# Nanobody substitutions against a bacterial EthD domain-containing protein

Our target is an EthD domain-containing protein from bacteria: MPKLILLVRRRDDFTHEEFADRYESGHAPLARRTLPKLRKYVRNYLTPVPGIPELNFDCCTEFWFDSQGDLEETLAWYATEEGQVLVRDEAEFMDRDSMRAFITQETELTNN

Our starting binder is a nanobody, numbered sequentially along its chain: QVQLQESGGGLVQAGGSLRLSCTTSGFDFSLYAMSWFRQAPGEEREFVGAISWSGRKTDYADSVEGRFTISRDNAKNTFYLQMNSLKTEDTAVYYCARFLFFGVGDRDESGMSVWGQGTQVTVSS

Computed backbone of the complex, before any changes:
Amino acid sequence: MPKLILLVRRRDDFTHEEFADRYESGHAPLARRTLPKLRKYVRNYLTPVPGIPELNFDCCTEFWFDSQGDLEETLAWYATEEGQVLVRDEAEFMDRDSMRAFITQETELTNN
Amino acid sequence: QVQLQESGGGLVQAGGSLRLSCTTSGFDFSLYAMSWFRQAPGEEREFVGAISWSGRKTDYADSVEGRFTISRDNAKNTFYLQMNSLKTEDTAVYYCARFLFFGVGDRDESGMSVWGQGTQVTVSS
Repeated sequence: MPKLILLVRRRDDFTHEEFADRYESGHAPLARRTLPKLRKYVRNYLTPVPGIPELNFDCCTEFWFDSQGDLEETLAWYATEEGQVLVRDEAEFMDRDSMRAFITQETELTNN
Repeated sequence: QVQLQESGGGLVQAGGSLRLSCTTSGFDFSLYAMSWFRQAPGEEREFVGAISWSGRKTDYADSVEGRFTISRDNAKNTFYLQMNSLKTEDTAVYYCARFLFFGVGDRDESGMSVWGQGTQVTVSS
């Protein structure tokens, strides 16, 4: 299953906990009901590993799709006027300038 | 409908200056980082520069650093490319583009969600 990875930082006027609460209670339900073709939606809230320099992100969000075509369709939708509902809501609590997005190519080792 | 329209292109002598505008509609311009790209005939489209949604952060290709300046006016839904000290190698079609997700720091055209039609800039010697 293809996935999009999004790295997100909170706005300066939010604490990490306020950001997580806002994401879970407001934005995640909105995104889940509006993004087309979304199969799985995971927010990984980040805690620094002691002794390792952190990258100053609050969340690694995963969007999972059944096919590359579904992923591309969802990105196309996000770019339209209809996707503005999500962009506006992101701006309420996310620092959109620092956001980073990746389409992944997964590999795994198998015993085959 | 999301739209971007470039203007201000034309013919200019080497060493001269030109200012391009990109007027936007159909989206909340104040929420997006924006970029300029250019394409000379027979070449791939290349990054020129980008500006954050607030205007506080910019990035420029090495070839234009110090000569080109990007600015924005969120009240007018417009951003600009001021081109100074123009060289013949600056001759290209210039495109404005809107970032899909993030902004300044990504120079790849695949990160752009919407493109303008382009405006021709020709620098004569």

Every structure and every effect on binding here is computed, not measured.

## 1. Positions 32 and 102

We begin with arginine in place of Tyr32 in CDR1 and tryptophan in place of Phe102 in CDR3. The predicted verdict on binding: greatly worsened.

In the parent, our best design so far, Tyr32 hydrogen-bonds to target Gln84 and rests against Val87, while Phe102 lies against target Met99 and Arg100. The mutant cannot be placed reliably. Arginine may be a poor partner for valine, but we cannot separate the two substitutions, and we keep neither.

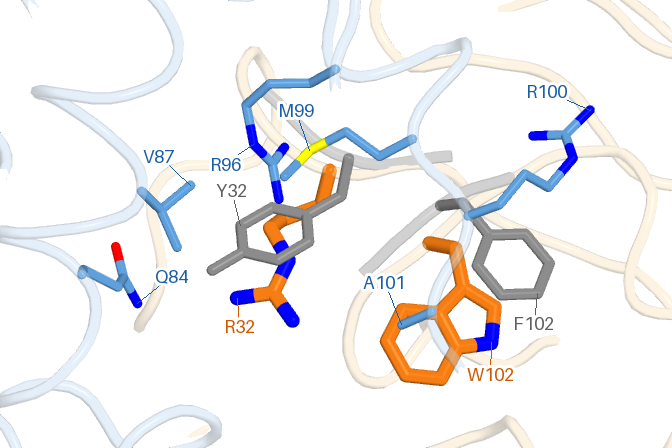
Arginine in place of Tyr32 and tryptophan in place of Phe102, near target Gln84, Val87, Met99 and Arg100, with old side chains gray, new ones orange and target residues blue. In every panel, a dashed line is a polar contact in that particular model; only those that persist from model to model count as bonds in the text.

## 2. Positions 27 and 31

Within CDR1, leucine in place of Phe27 with glutamine in place of Leu31 is predicted to be an affinity-reducing change.

Phe27 only grazes target Gln84, whereas Leu31 sits against target Val87 and Arg88 and hydrogen-bonds through its backbone to Arg96. No dependable pose emerges, though a polar amide plausibly suits that patch less well than leucine. The parent stays.

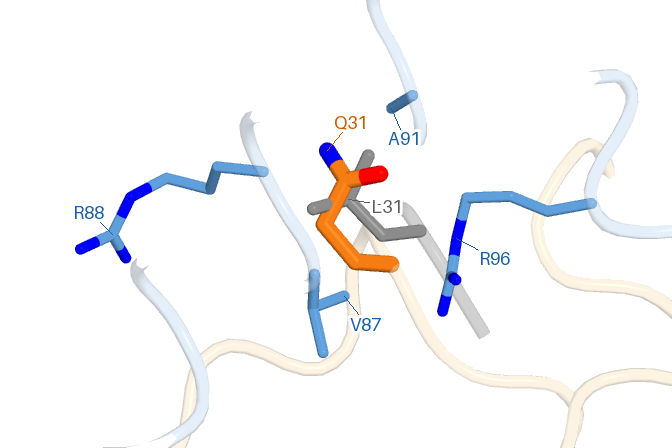
Glutamine in place of Leu31, near target Val87, Arg88, Ala91 and Arg96.

## 3. Positions 98 and 101

With tyrosine in place of Arg98 and isoleucine in place of Phe101, both in CDR3, the nanobody is expected to bind more weakly.

Arg98 hydrogen-bonds to the backbone of target Ala79. Phe101 reaches into a hydrophobic cluster formed by target Leu4, Leu6, Leu75, Tyr78, Met99 and Ala101. A shorter, branched isoleucine might fill it poorly, or tyrosine might miss the hydrogen bond, but the mutant's placement is too uncertain to say. We drop both.

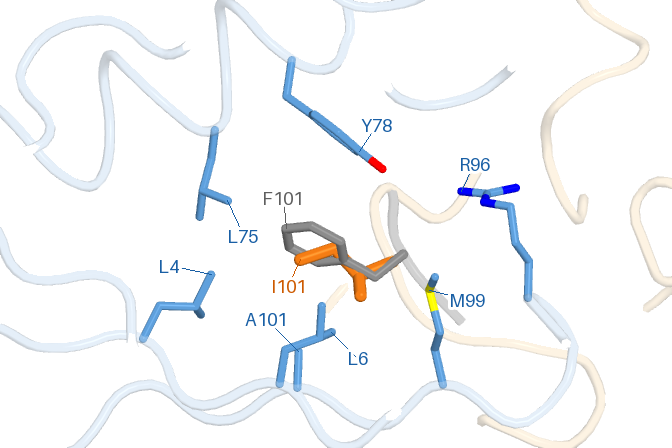
Isoleucine in place of Phe101, among target Leu4, Leu6, Leu75, Tyr78 and Met99.

## 4. Positions 33 and 100

What do asparagine in place of Ala33 and glycine in place of Leu100 do to predicted binding? They reduce it sharply.

Ala33, in CDR1, hardly reaches target Asp97, but Leu100, in CDR3, covers Leu75, Tyr78 and Ala79 on a target helix. Glycine removes that side chain and loosens the loop, which may explain why no convincing complex appears. We keep the parent.

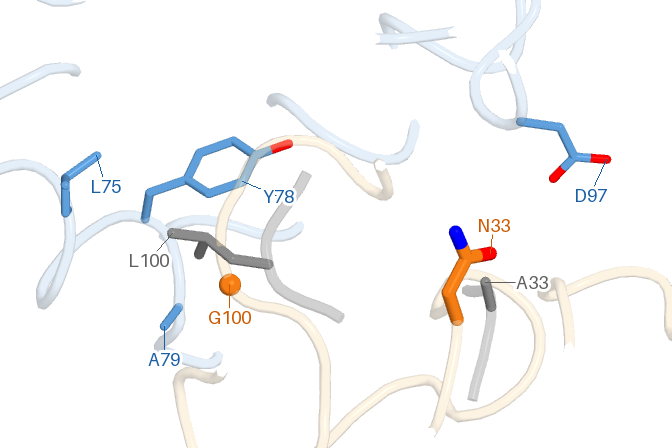
Glycine in place of Leu100 and asparagine in place of Ala33, with target Leu75, Tyr78, Ala79 and Asp97.

## 5. Positions 28 and 98

Now take alanine in place of Asp28 in CDR1 and glutamate in place of Arg98. The computed binding verdict: much worse.

Asp28 hydrogen-bonds to target Gln84 through its backbone, which alanine could in principle also do. Glutamate, however, cannot replace arginine as a hydrogen-bond donor to the backbone of target Ala79. Without a trustworthy pose that is only a possible cause, and neither substitution goes forward.

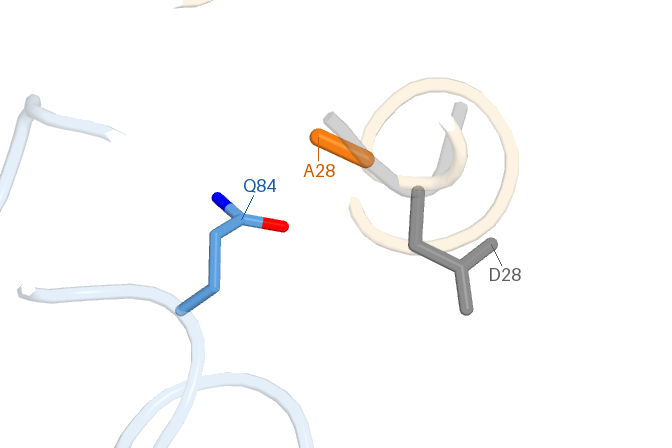
Alanine in place of Asp28, beside target Gln84, with the mutant laid onto the parent's pose.

## 6. Positions 26 and 31

In the modelled complex, arginine in place of Gly26 with isoleucine in place of Leu31 is roughly affinity-neutral.

Gly26 scarcely meets target Glu81, while arginine forms a salt bridge with it. Ile31 still covers target Val87 and Arg88 but loses the backbone bond to Arg96. Elsewhere, binder Asp28 pairs with target Arg88 and binder Leu100 bonds to target Arg96, while binder Gln1 loses its bond to target Glu81. Gains and losses may cancel, and the parent stands.

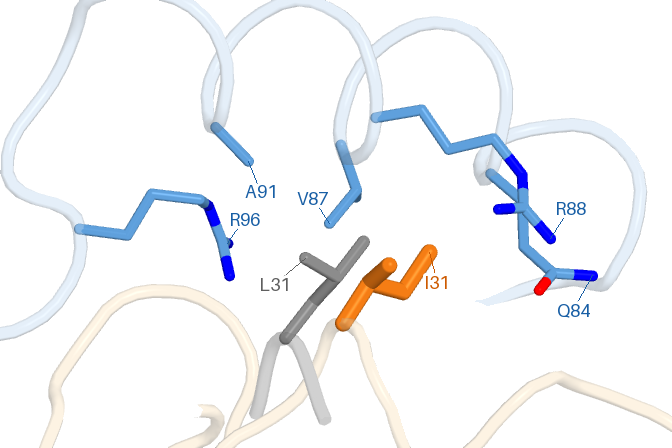
Isoleucine in place of Leu31, near target Val87, Arg88 and Arg96.

## 7. Positions 28 and 113

With glycine in place of Asp28 and methionine in place of Ser113, the nanobody is predicted to bind far more weakly.

In the parent, the Asp28 backbone bonds to target Gln84, and Ser113, in CDR3, just brushes target Ala79. Glycine could make CDR1 too flexible, or methionine could crowd the interface. The mutant has no well-defined pose to settle this, and we set it aside.

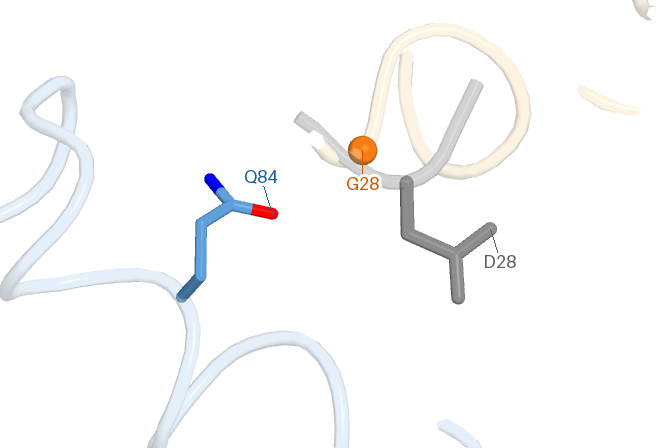
Glycine in place of Asp28, beside target Gln84.

## 8. Positions 53 and 57

Turn to CDR2, with leucine in place of Trp53 and arginine in place of Lys57. What this pair does to predicted binding is improve it.

Trp53 leans on target Asp97 and hydrogen-bonds to it. Leucine lies against both Arg96 and Asp97 of the target, bonding to the latter through its own backbone. Lys57 has no stable partner, and Arg57 sits near target Arg100, a like charge. Binder Phe102 also shifts from target Met99 and Arg100 to Arg96. A better fit for leucine seems the likelier explanation, though it is not tested alone. This mutant becomes the parent.

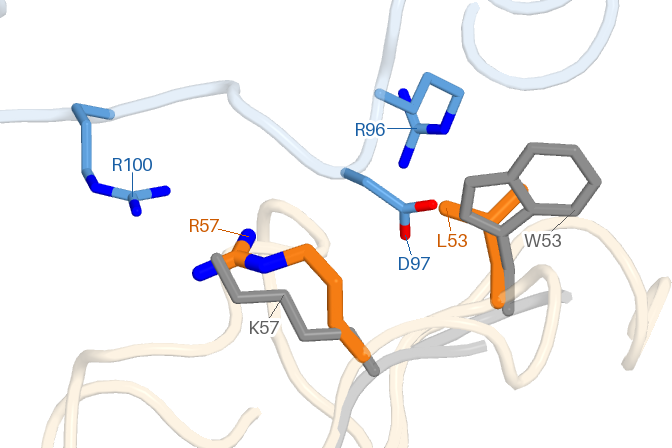
Leucine in place of Trp53 and arginine in place of Lys57, with target Arg96, Asp97 and Arg100.

## 9. Positions 27, 104 and 113

Here we have leucine in place of Phe27, glutamate in place of Val104 and valine in place of Ser113. The predicted binding verdict: steady.

Leu27 settles against target Gln84. In CDR3, position 104 gives up its backbone bond to target Arg100, and Val113 finds no lasting contact. Leu27 appears tolerable here, which casts suspicion on Gln31 in the second mutant. The parent is unchanged.

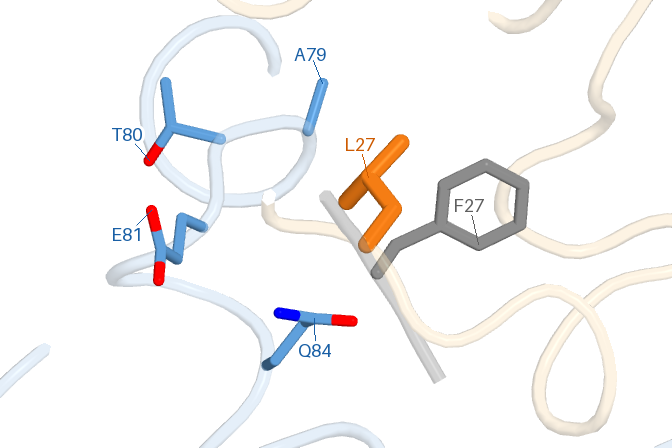
Leucine in place of Phe27, near target Ala79, Thr80, Glu81 and Gln84.

## 10. Positions 53, 105 and 108

Glutamate in place of Leu53, arginine in place of Gly105 and glycine in place of Asp108 together make a change computed to reduce affinity.

Glu53 loses leucine's contact with target Arg96 and puts a negative charge beside target Asp97. In CDR3, Gly105 has no regular partner, but Arg105 approaches the positive target Arg100. Position 108 stays out of steady contact. Either repulsion could account for the loss, and we keep none of these.

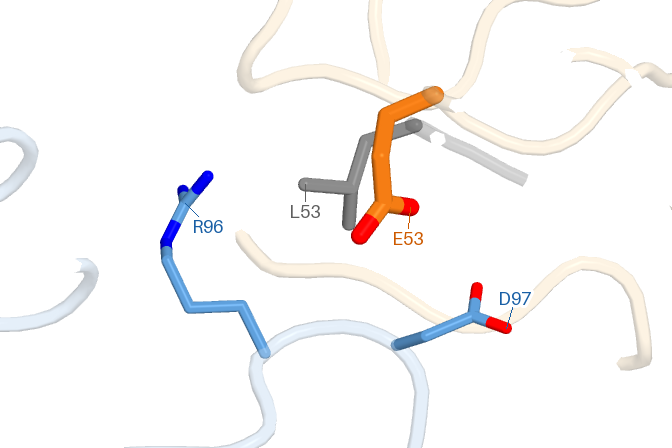
Glutamate in place of Leu53, beside target Arg96 and Asp97.

## 11. Positions 102 and 104

With aspartate in place of Phe102 and glutamine in place of Val104, the nanobody is expected to bind about as strongly as before.

The ring's packing against target Val87 and Arg96 disappears, and aspartate only skims the surface. Position 104 trades its bond to target Arg100 for one to the backbone of target Ala101. Perhaps that compensates, or perhaps the ring contributes little. We stay with the parent.

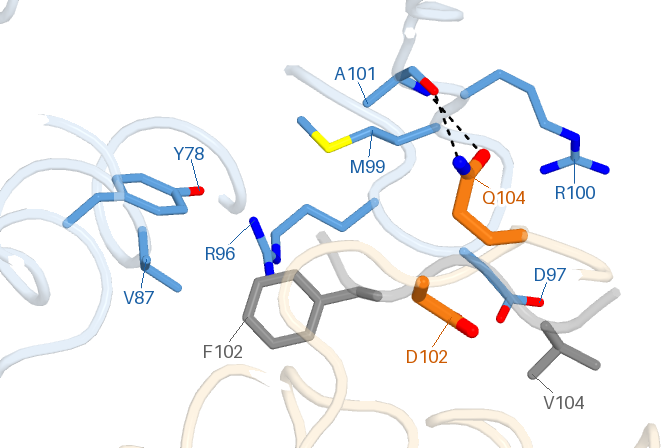
Aspartate in place of Phe102 and glutamine in place of Val104, near target Val87, Arg96, Arg100 and Ala101.

## 12. Positions 52 and 101

What do glycine in place of Ser52 and leucine in place of Phe101 do to modelled binding? Essentially nothing.

Position 52, in CDR2, remains at the fringe of target Asp97. Leu101 keeps target Leu6, Tyr78 and Ala101 but loses Leu75, suggesting that this cluster can accept a hydrophobic side chain without a ring. The parent carries on.

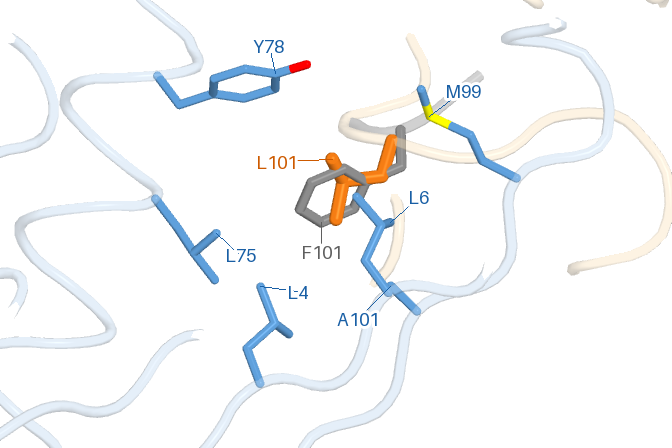
Leucine in place of Phe101, among target Leu6, Leu75, Tyr78 and Ala101.

## 13. Positions 53 and 103

Next come tryptophan in place of Leu53 and phenylalanine in place of Gly103. The predicted binding verdict: far worse.

Leu53 contacts target Arg96 and Asp97, while Gly103, in CDR3, lightly touches target Asp97, Met99 and Arg100. Tryptophan fits in the starting design, so we might suspect the added phenylalanine, or the two rings together. No reliable pose confirms this, and both are discarded.

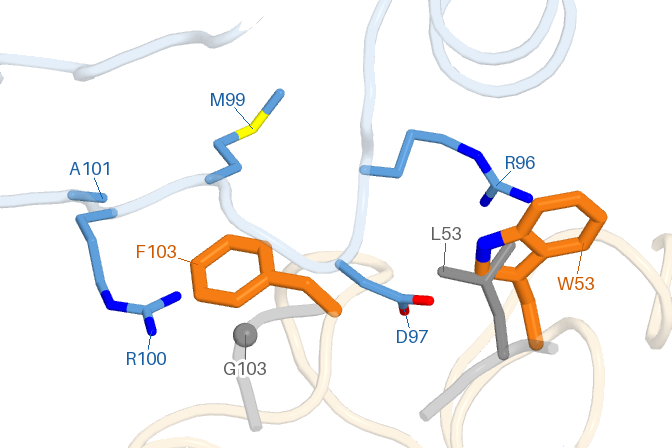
Phenylalanine in place of Gly103 and tryptophan in place of Leu53, near target Arg96, Asp97, Met99 and Arg100.

## 14. Positions 57 and 103

Glycine in place of Arg57 with asparagine in place of Gly103 is predicted to be an affinity-enhancing change.

Removing Arg57 takes a positive charge away from target Arg100. Asn103, reaching further than glycine, rests on that same arginine and hydrogen-bonds to the backbone of target Ala101; a small amide is well suited to a strand's backbone. Binder Phe102 adds a backbone bond to target Arg100. Either substitution could be helping, and both enter the new parent.

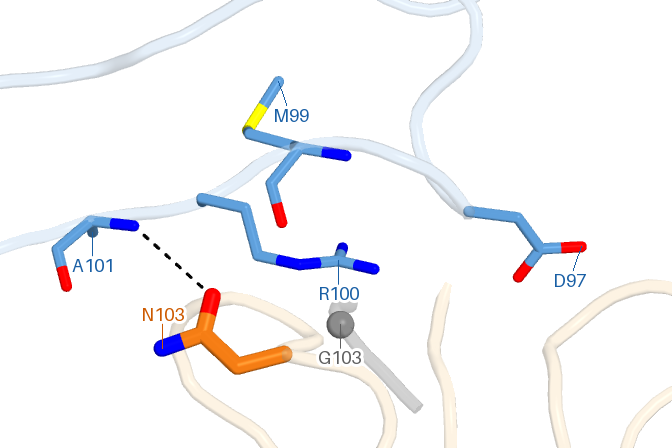
Asparagine in place of Gly103, with target Asp97, Met99, Arg100 and Ala101.

## 15. Positions 27 and 31

With tyrosine in place of Phe27 and tryptophan in place of Leu31, the nanobody is computed to bind much more weakly.

Phe27 makes only glancing contact with target Gln84, but Leu31 nestles against Val87, Arg88 and Ala91 on a target helix. Tryptophan may be too bulky there, although the mutant cannot be positioned with confidence. We retain the parent.

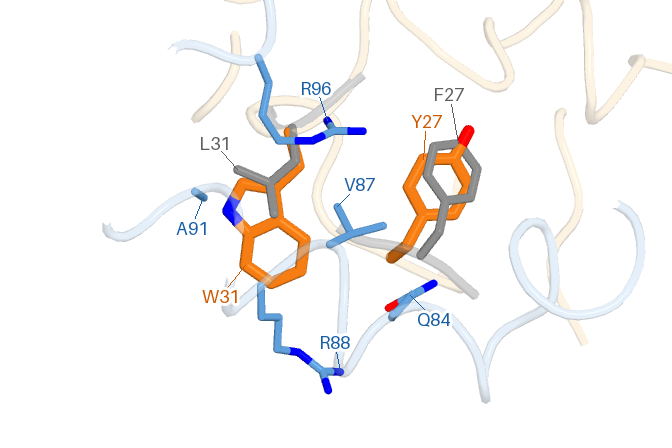
Tryptophan in place of Leu31 and tyrosine in place of Phe27, near target Gln84, Val87, Arg88 and Ala91.

## 16. Positions 57, 102 and 104

Consider arginine in place of Gly57, tryptophan in place of Phe102 and leucine in place of Val104. What they do to predicted binding is improve it.

Position 57 has no stable contact either way. Phe102 lies against target Asp97 and bonds to Arg100, yet tryptophan merely brushes target Met99 and Arg100. Leu104 touches target Arg100 less than valine does, and binder Phe101 loses target Leu75. The contacts do not explain this gain. All three go forward, and the tolerance of Trp102 here hints that Arg32 is the first mutant's trouble.

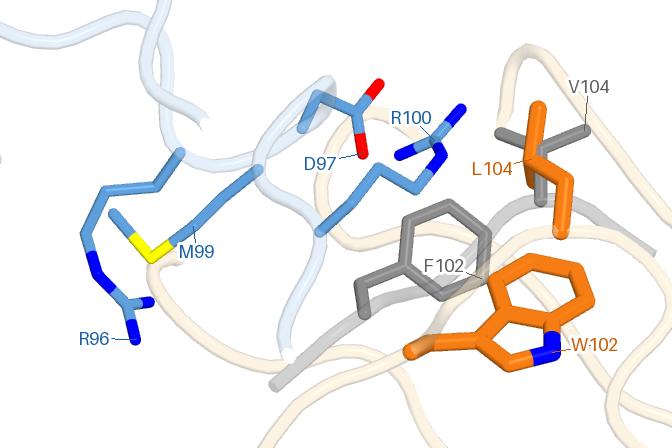
Tryptophan in place of Phe102 and leucine in place of Val104, near target Arg96, Asp97, Met99 and Arg100.

## What this target wants

Our best design overall carries Leu53, Arg57, Trp102, Asn103 and Leu104: QVQLQESGGGLVQAGGSLRLSCTTSGFDFSLYAMSWFRQAPGEEREFVGAISLSGRRTDYADSVEGRFTISRDNAKNTFYLQMNSLKTEDTAVYYCARFLFWNLGDRDESGMSVWGQGTQVTVSS

Its interface is modelled with confidence, and its predicted binding is far better than the starting design's.

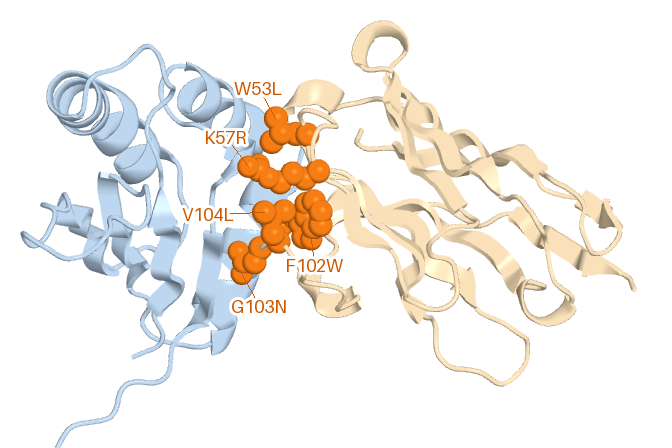
The whole final complex, with the target pale blue, the binder pale orange and side chains that differ from the start as orange spheres.

Because the substitutions come in groups, our lessons are inferences. The predictions favor a hydrophobic center, with binder Leu100 against target Leu75, Tyr78 and Ala79, and phenylalanine or leucine at binder position 101. They favor leucine or isoleucine at binder position 31, against target Val87 and Arg88, and keeping binder Tyr32 and Arg98 to hydrogen-bond with target Gln84 and Ala79.

Along target Arg96 to Ala101, they favor leucine at binder position 53 and a small amide at 103, while binder positions 57, 102 and 104 accept varied chemistry. They disfavor mutants with glycine at binder positions 28 or 100, a large ring at 31 or 103, a polar residue at 31, or an acid facing target Asp97.